Interviewer: What chemical problem does this site pose?

Designer: The target, the HTH-type transcriptional regulator Xre from Streptococcaceae, presents helices and a short loop where aromatic and aliphatic groups lie among positive and negative charges. Our nanobody has to cover greasy surface without leaving those charges stranded. The structures and binding effects here are a model's predictions, not measurements.

Interviewer: The target sequence is: MVTSKIFFKRLRKLRFRYGLTQNELAEIIGIKRNTYSDWENGKTEPSFENLIKLADLFEVSLDCLLGRE

The starting nanobody, numbered sequentially rather than by an antibody scheme, is: QVQLVESGGGLVQAGGSLRLSCAASRRDDSLTIMAWFRQAPGKEREFVAKIRTRISYTTYGDSVKGRFTISRDKGKNTVYLQMDSLKPEDTAVYYCAAFEYDEYGDEIVPKEYWGQGTQVTVSS

Predicted complex (target, then binder):
Amino acid sequence: MVTSKIFFKRLRKLRFRYGLTQNELAEIIGIKRNTYSDWENGKTEPSFENLIKLADLFEVSLDCLLGRE
Amino acid sequence: QVQLVESGGGLVQAGGSLRLSCAASRRDDSLTIMAWFRQAPGKEREFVAKIRTRISYTTYGDSVKGRFTISRDKGKNTVYLQMDSLKPEDTAVYYCAAFEYDEYGDEIVPKEYWGQGTQVTVSS
């Protein structure tokens, strides 16, 4: 597991910035809620495909999403 | 501080329609959610509809799905509630609400703003 604390904190902040529950966000990107919850809790990492969906949804770069910006 | 002002309430016959408006005093993107709630006499406040301002994602209470539509004028920070096929059970004071979330270290703190309400009465 390589997920940094920055990634899942930023993911949670972005979700709240958009006014979405975990279930709603999971529904929008087409995954199960517990899969999304595991990302926010640092238990698993999203696939490259799902990273791109998140970046597109939140209108941020992958560098921003991953904490490099 | 944000002030919310509702308008469009009134008396309407069952089966009719009304359109409620809610204008926010501040034109900015910090309001994450705008929503409608209602409270009938002797009942708890009930969620009606909400819209997420950044992506226009909408959610409805079960009792109003298919009859009510929430929408937003993004240029004016104004939210609308189109109420069709009205029933006497829809009689209530309708409240506009807006929500933003402040981050406080690792904490996320909700801020709520509420309007004064507008009366909707549906006669049989």

The first variant changes the binder's R to A at position 52 and I to L at 55, both in CDR2, and I to P at 108 in CDR3. What happens?

Designer: It is predicted to bind better, and all three substitutions carry forward. A52 gives up arginine's salt bridge to target E24 and hydrogen bond to the G19 backbone. L55 keeps target Y18 and trades L20 for L57, while P108 still rests on target F16. Better nonpolar fit may outweigh the lost bonds, but no single substitution can take the credit.

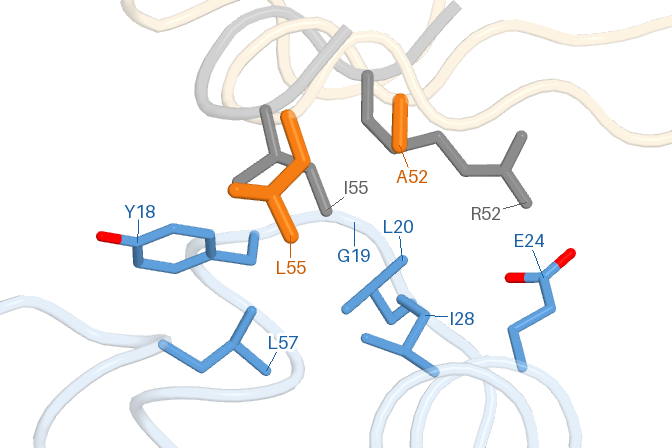
I to L at 55 and R to A at 52 near target Y18, G19, L20, E24 and L57, with old side chains gray, new ones orange and target residues blue. The close-ups each come from a single predicted structure, whose polar contacts are dashed; the discussion ignores those that don't recur across predictions.

Interviewer: What about R to A at position 54, Y to W at 57 and Y to R at 101?

Designer: That variant is predicted to bind far worse than the best design so far, with no reliable placement on the target. Binder R54 had touched target R17 and Y18, binder Y57 had met L20, E24, E27 and I28, and binder Y101 had grazed F16. The cause could be any of the three.

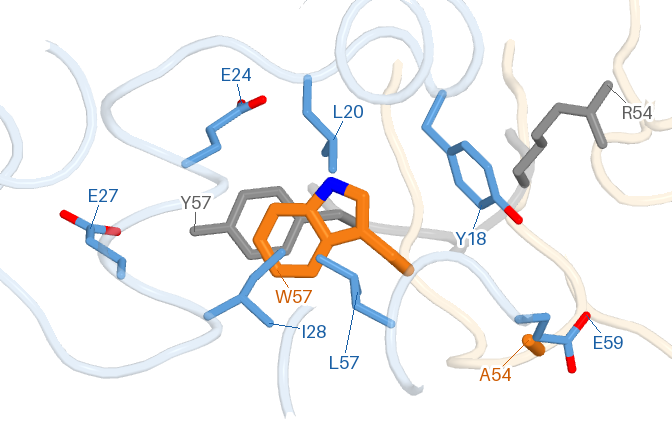
Y to W at 57 and R to A at 54, near target Y18, L20, E24, E27 and I28.

Interviewer: And Y to K at position 57 alone?

Designer: It too is predicted to bind far worse, and its placement is uncertain. Lysine might seem suited to the target's glutamates, but tyrosine lies against L20, E24 and I28 while hydrogen bonding to E27. A flexible, charged chain probably cannot do both jobs.

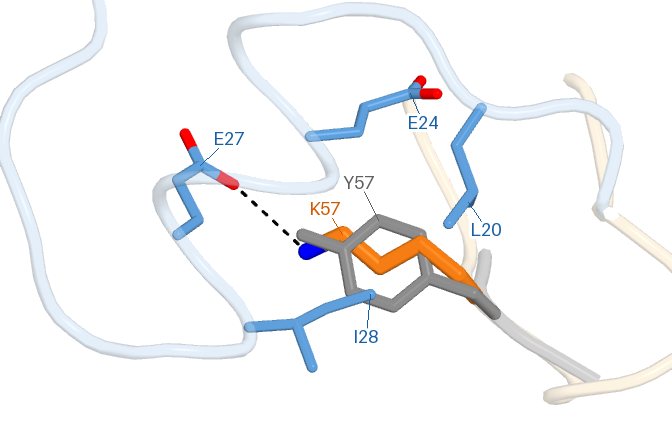
Y to K at 57, beside target L20, E24, E27 and I28.

Interviewer: How does R to I at position 54 fare?

Designer: This one is predicted to bind better and becomes the best design so far. Arginine hydrogen bonded to the backbone of target R17, but also brought two positive charges together. Isoleucine keeps contact with R17 and Y18, and removing the repulsion plausibly repays the lost bond. Binder A52 also settles against target G19.

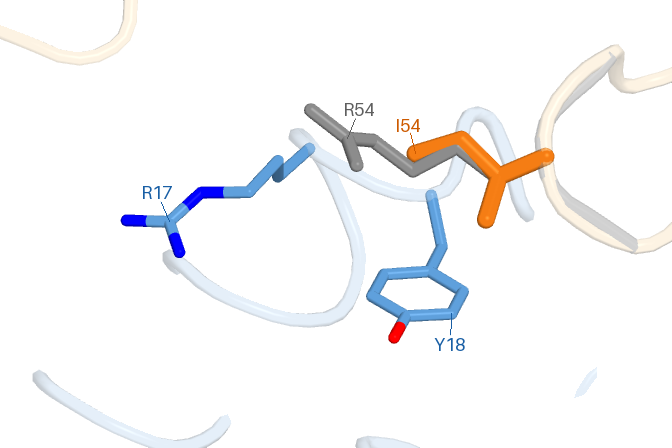
R to I at 54, beside target R17 and Y18.

Interviewer: Then A to I at position 52?

Designer: The variant is predicted to bind far worse, with no dependable binding arrangement. Alanine sits against target G19, where a branched side chain may crowd the backbone in a way the original, flexible arginine could avoid.

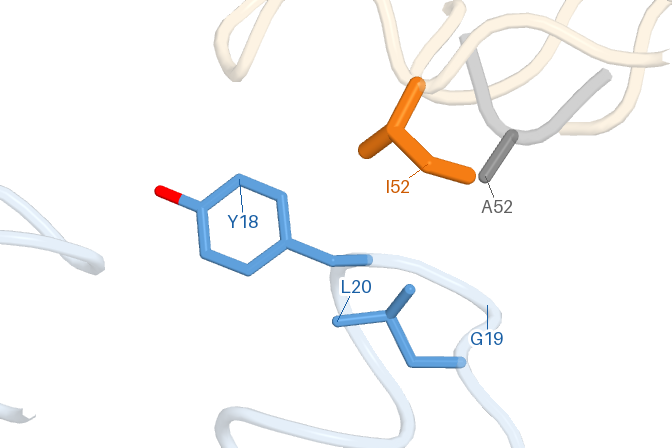
A to I at 52, near target Y18, G19 and L20.

Interviewer: What does L to V at position 55 do?

Designer: It is predicted to bind worse. Leucine spans target Y18 and L57, whereas valine reaches only Y18, and binder A52 loses G19. Valine is nonpolar but apparently too short.

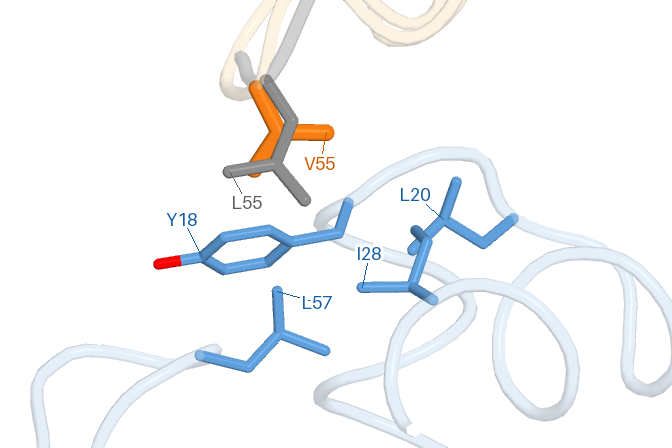
L to V at 55, near target Y18, L20, I28 and L57.

Interviewer: And Y to V at position 101, in CDR3?

Designer: Predicted binding is about the same, so tyrosine stays. Both residues lean on target F16, which suggests that this contact needs no aromatic ring from the binder.

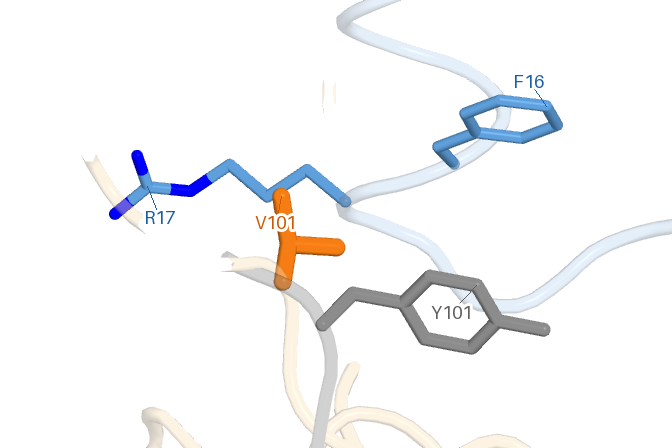
Y to V at 101, beside target F16 and R17.

Interviewer: What comes of P to Y at position 110, also in CDR3?

Designer: It is predicted to bind far better and is carried forward. Proline made no lasting contact, while tyrosine lies against target F16 and hydrogen bonds to its backbone. Elsewhere, binder K50 bonds to the backbone of target G19, Y101 reaches target R17 and E103 meets target K13, though I54 loses R17. The ring and hydroxyl may anchor CDR3 and help seat its neighbours.

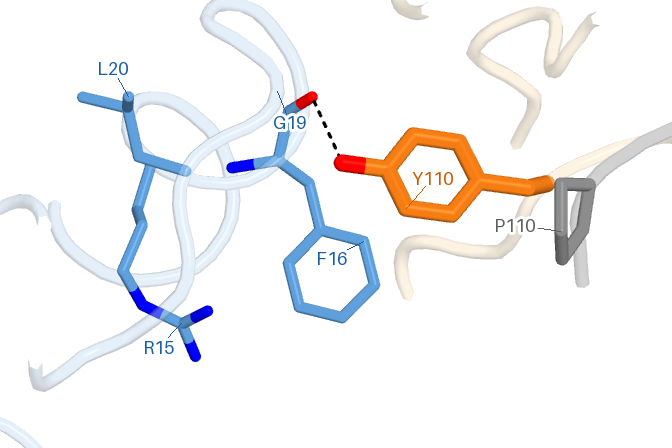
P to Y at 110, near target R15, F16, G19 and L20.

Interviewer: In CDR1, what about T to V at position 32?

Designer: It is predicted to bind about as well, and threonine remains. Threonine only brushes the target from F16 to G19. Valine makes firmer contact with R17, evidently to little effect.

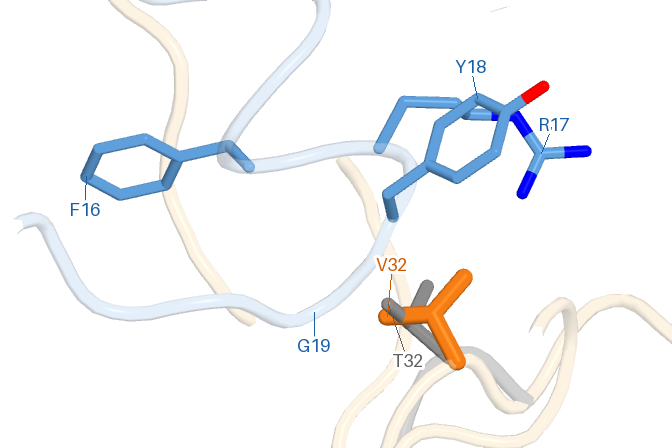
T to V at 32, near target F16, R17, Y18 and G19.

Interviewer: And S to N at position 30?

Designer: Predicted binding hardly changes, so serine stays. Neither of these CDR1 side chains keeps any steady contact with the target.

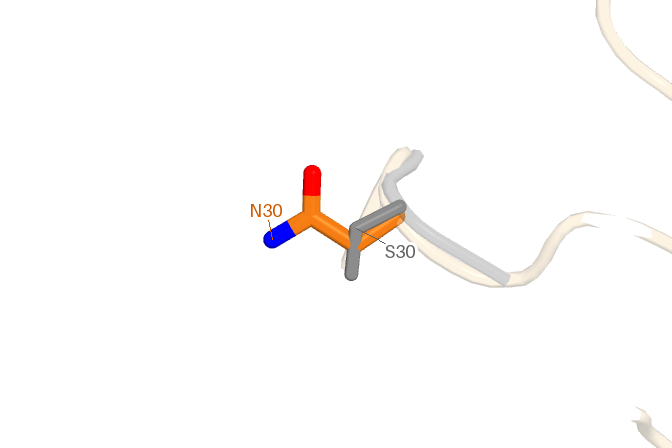
S to N at 30, with no target residue close enough to be drawn.

Interviewer: What happens with A to G at position 52?

Designer: The variant is predicted to bind worse. Glycine loses alanine's contact with target G19 and may also loosen CDR2. A methyl group seems a good fit for this space.

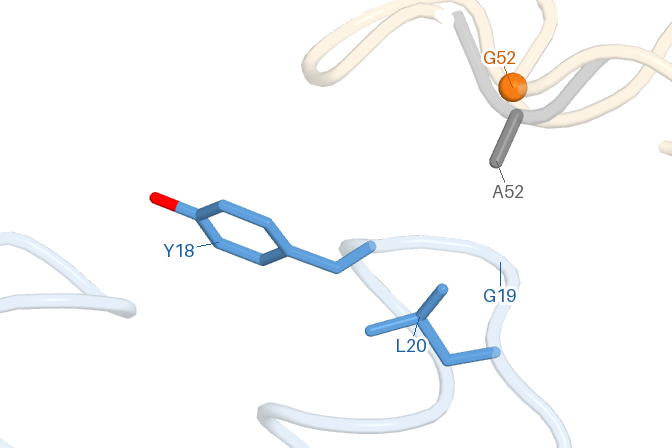
A to G at 52, near target Y18, G19 and L20.

Interviewer: How about L to D at position 55?

Designer: That is also predicted to bind worse. Aspartate only skims target Y18 and misses L57, while binder A52 loses G19 and binder Y57 loses its bond to E27. A short, charged group probably suits this greasy patch poorly.

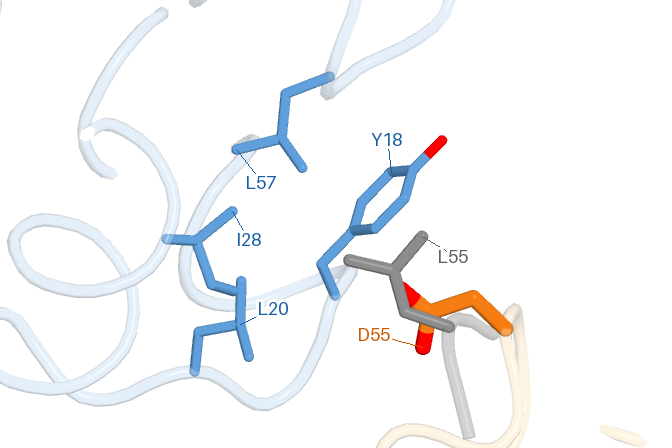
L to D at 55, near target Y18, L20, I28 and L57.

Interviewer: And Y to V at position 110?

Designer: With valine, the design is predicted to bind far worse. Both the contact with target F16 and the bond to its backbone disappear. Binder K50 loses its bond to G19, D106 its salt bridge to K13, and P108 its contact with R12. New contacts from binder I54 and G105 do not compensate, so a nonpolar group alone appears insufficient here.

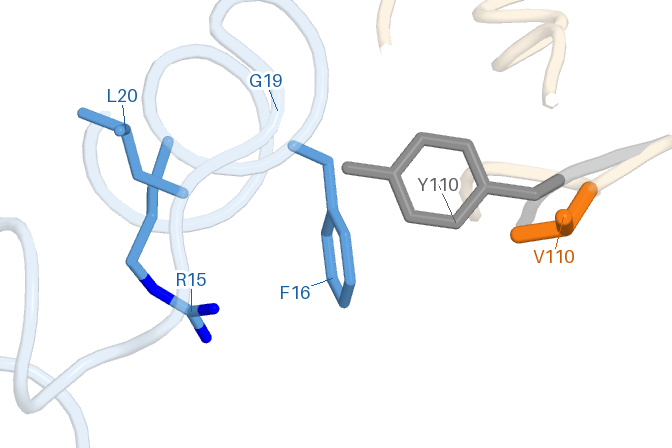
Y to V at 110, near target R15, F16, G19 and L20.

Interviewer: What about D to G at position 106, in CDR3?

Designer: It is predicted to bind about equally well, and aspartate is kept. Salt bridges to target K9 and K13 give way to a faint touch on K13. The contacts do not explain the tie, though salt bridges exposed to water often contribute little.

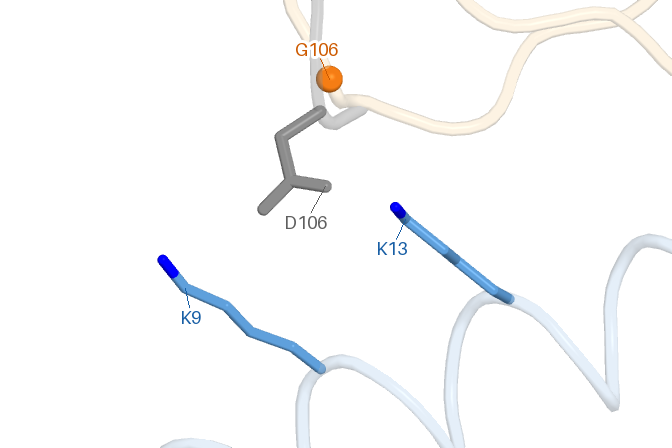
D to G at 106, beside target K9 and K13.

Interviewer: And T to I at position 32?

Designer: Predicted binding is again essentially unchanged, so threonine stays. Isoleucine turns a glancing contact into a firmer one with target R17, while binder A52 loses G19. As with valine, extra nonpolar surface brings no evident gain.

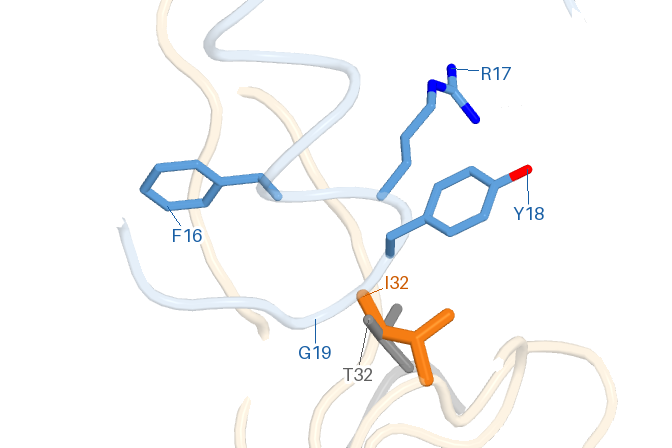
T to I at 32, near target F16, R17, Y18 and G19.

Interviewer: Suppose we combine I to A at position 33, I to R at 54 and Y to D at 110?

Designer: The combination is predicted to bind far worse. A33, in CDR1, retains little of isoleucine's contact with target G19, R54 still touches Y18, and D110 leaves F16. Binder E107 also loses its salt bridge to target R12. Earlier single substitutions make positions 54 and 110 likely culprits, but the share of position 33 is unknown.

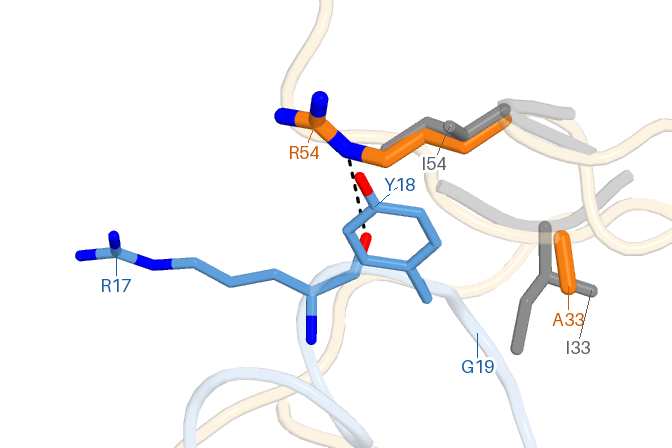
I to R at 54 and I to A at 33, near target R17, Y18 and G19.

Interviewer: What about Y to L at position 57, P to F at 108 and Y to V at 110?

Designer: This variant is predicted to bind far worse. Binder L57 keeps only target E24, losing L20, I28 and the bond to E27. F108 holds target K13 and F16 but not R12, and V110 makes no steady contact. That valine is very costly alone, so the other two substitutions are hard to judge.

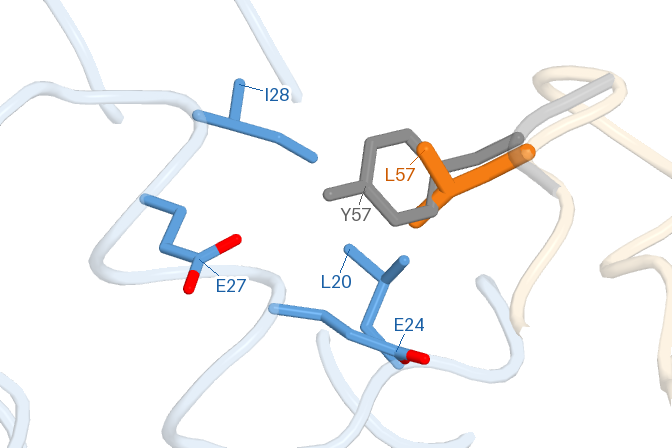
Y to L at 57, beside target L20, E24, E27 and I28.

Interviewer: And A to D at position 52, Y to I at 101 and Y to V at 110?

Designer: It is predicted to bind far worse, without a trustworthy placement. The replaced residues had touched target G19, F16 and R17. A charge beside G19 may hurt, but V110 could account for the outcome by itself.

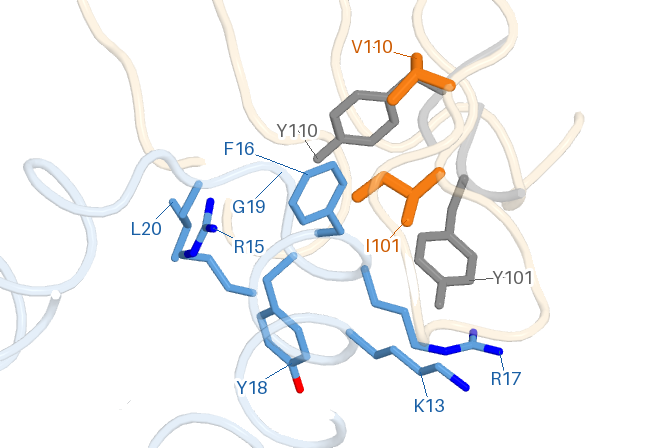
Y to I at 101 and Y to V at 110, laid onto the earlier design's pose near target F16, R17 and G19.

Interviewer: Which design comes out best overall?

Designer: The one carrying A52, I54, L55, P108 and Y110. It is predicted to bind far better than the start, with a confidently modelled interface.

Its sequence is: QVQLVESGGGLVQAGGSLRLSCAASRRDDSLTIMAWFRQAPGKEREFVAKIATILSYTTYGDSVKGRFTISRDKGKNTVYLQMDSLKPEDTAVYYCAAFEYDEYGDEPVYKEYWGQGTQVTVSS

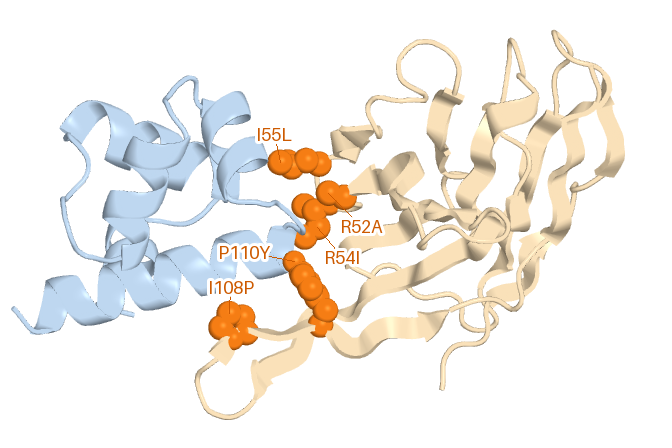
The final complex, with the target pale blue, the binder pale orange and side chains that differ from the start as orange spheres.

Interviewer: So what does this target want from a binder?

Designer: The predictions favor two tyrosines that each combine ring contact with a hydrogen bond: binder Y110 at target F16, and binder Y57 across L20, E24, E27 and I28. They also favor alanine at 52 against target G19, isoleucine at 54 against Y18, and leucine at 55 spanning Y18 and L57. Binder K50 and T59 pair with target E24, and acidic CDR3 residues face the target's basic helix, although D106 seems dispensable. Positions 30, 32 and 101 tolerate the single substitutions tried. The predictions argue against replacing either anchoring tyrosine, putting a branched residue or glycine at 52, shortening or charging 55, and placing a positive charge at 54 beside target R17.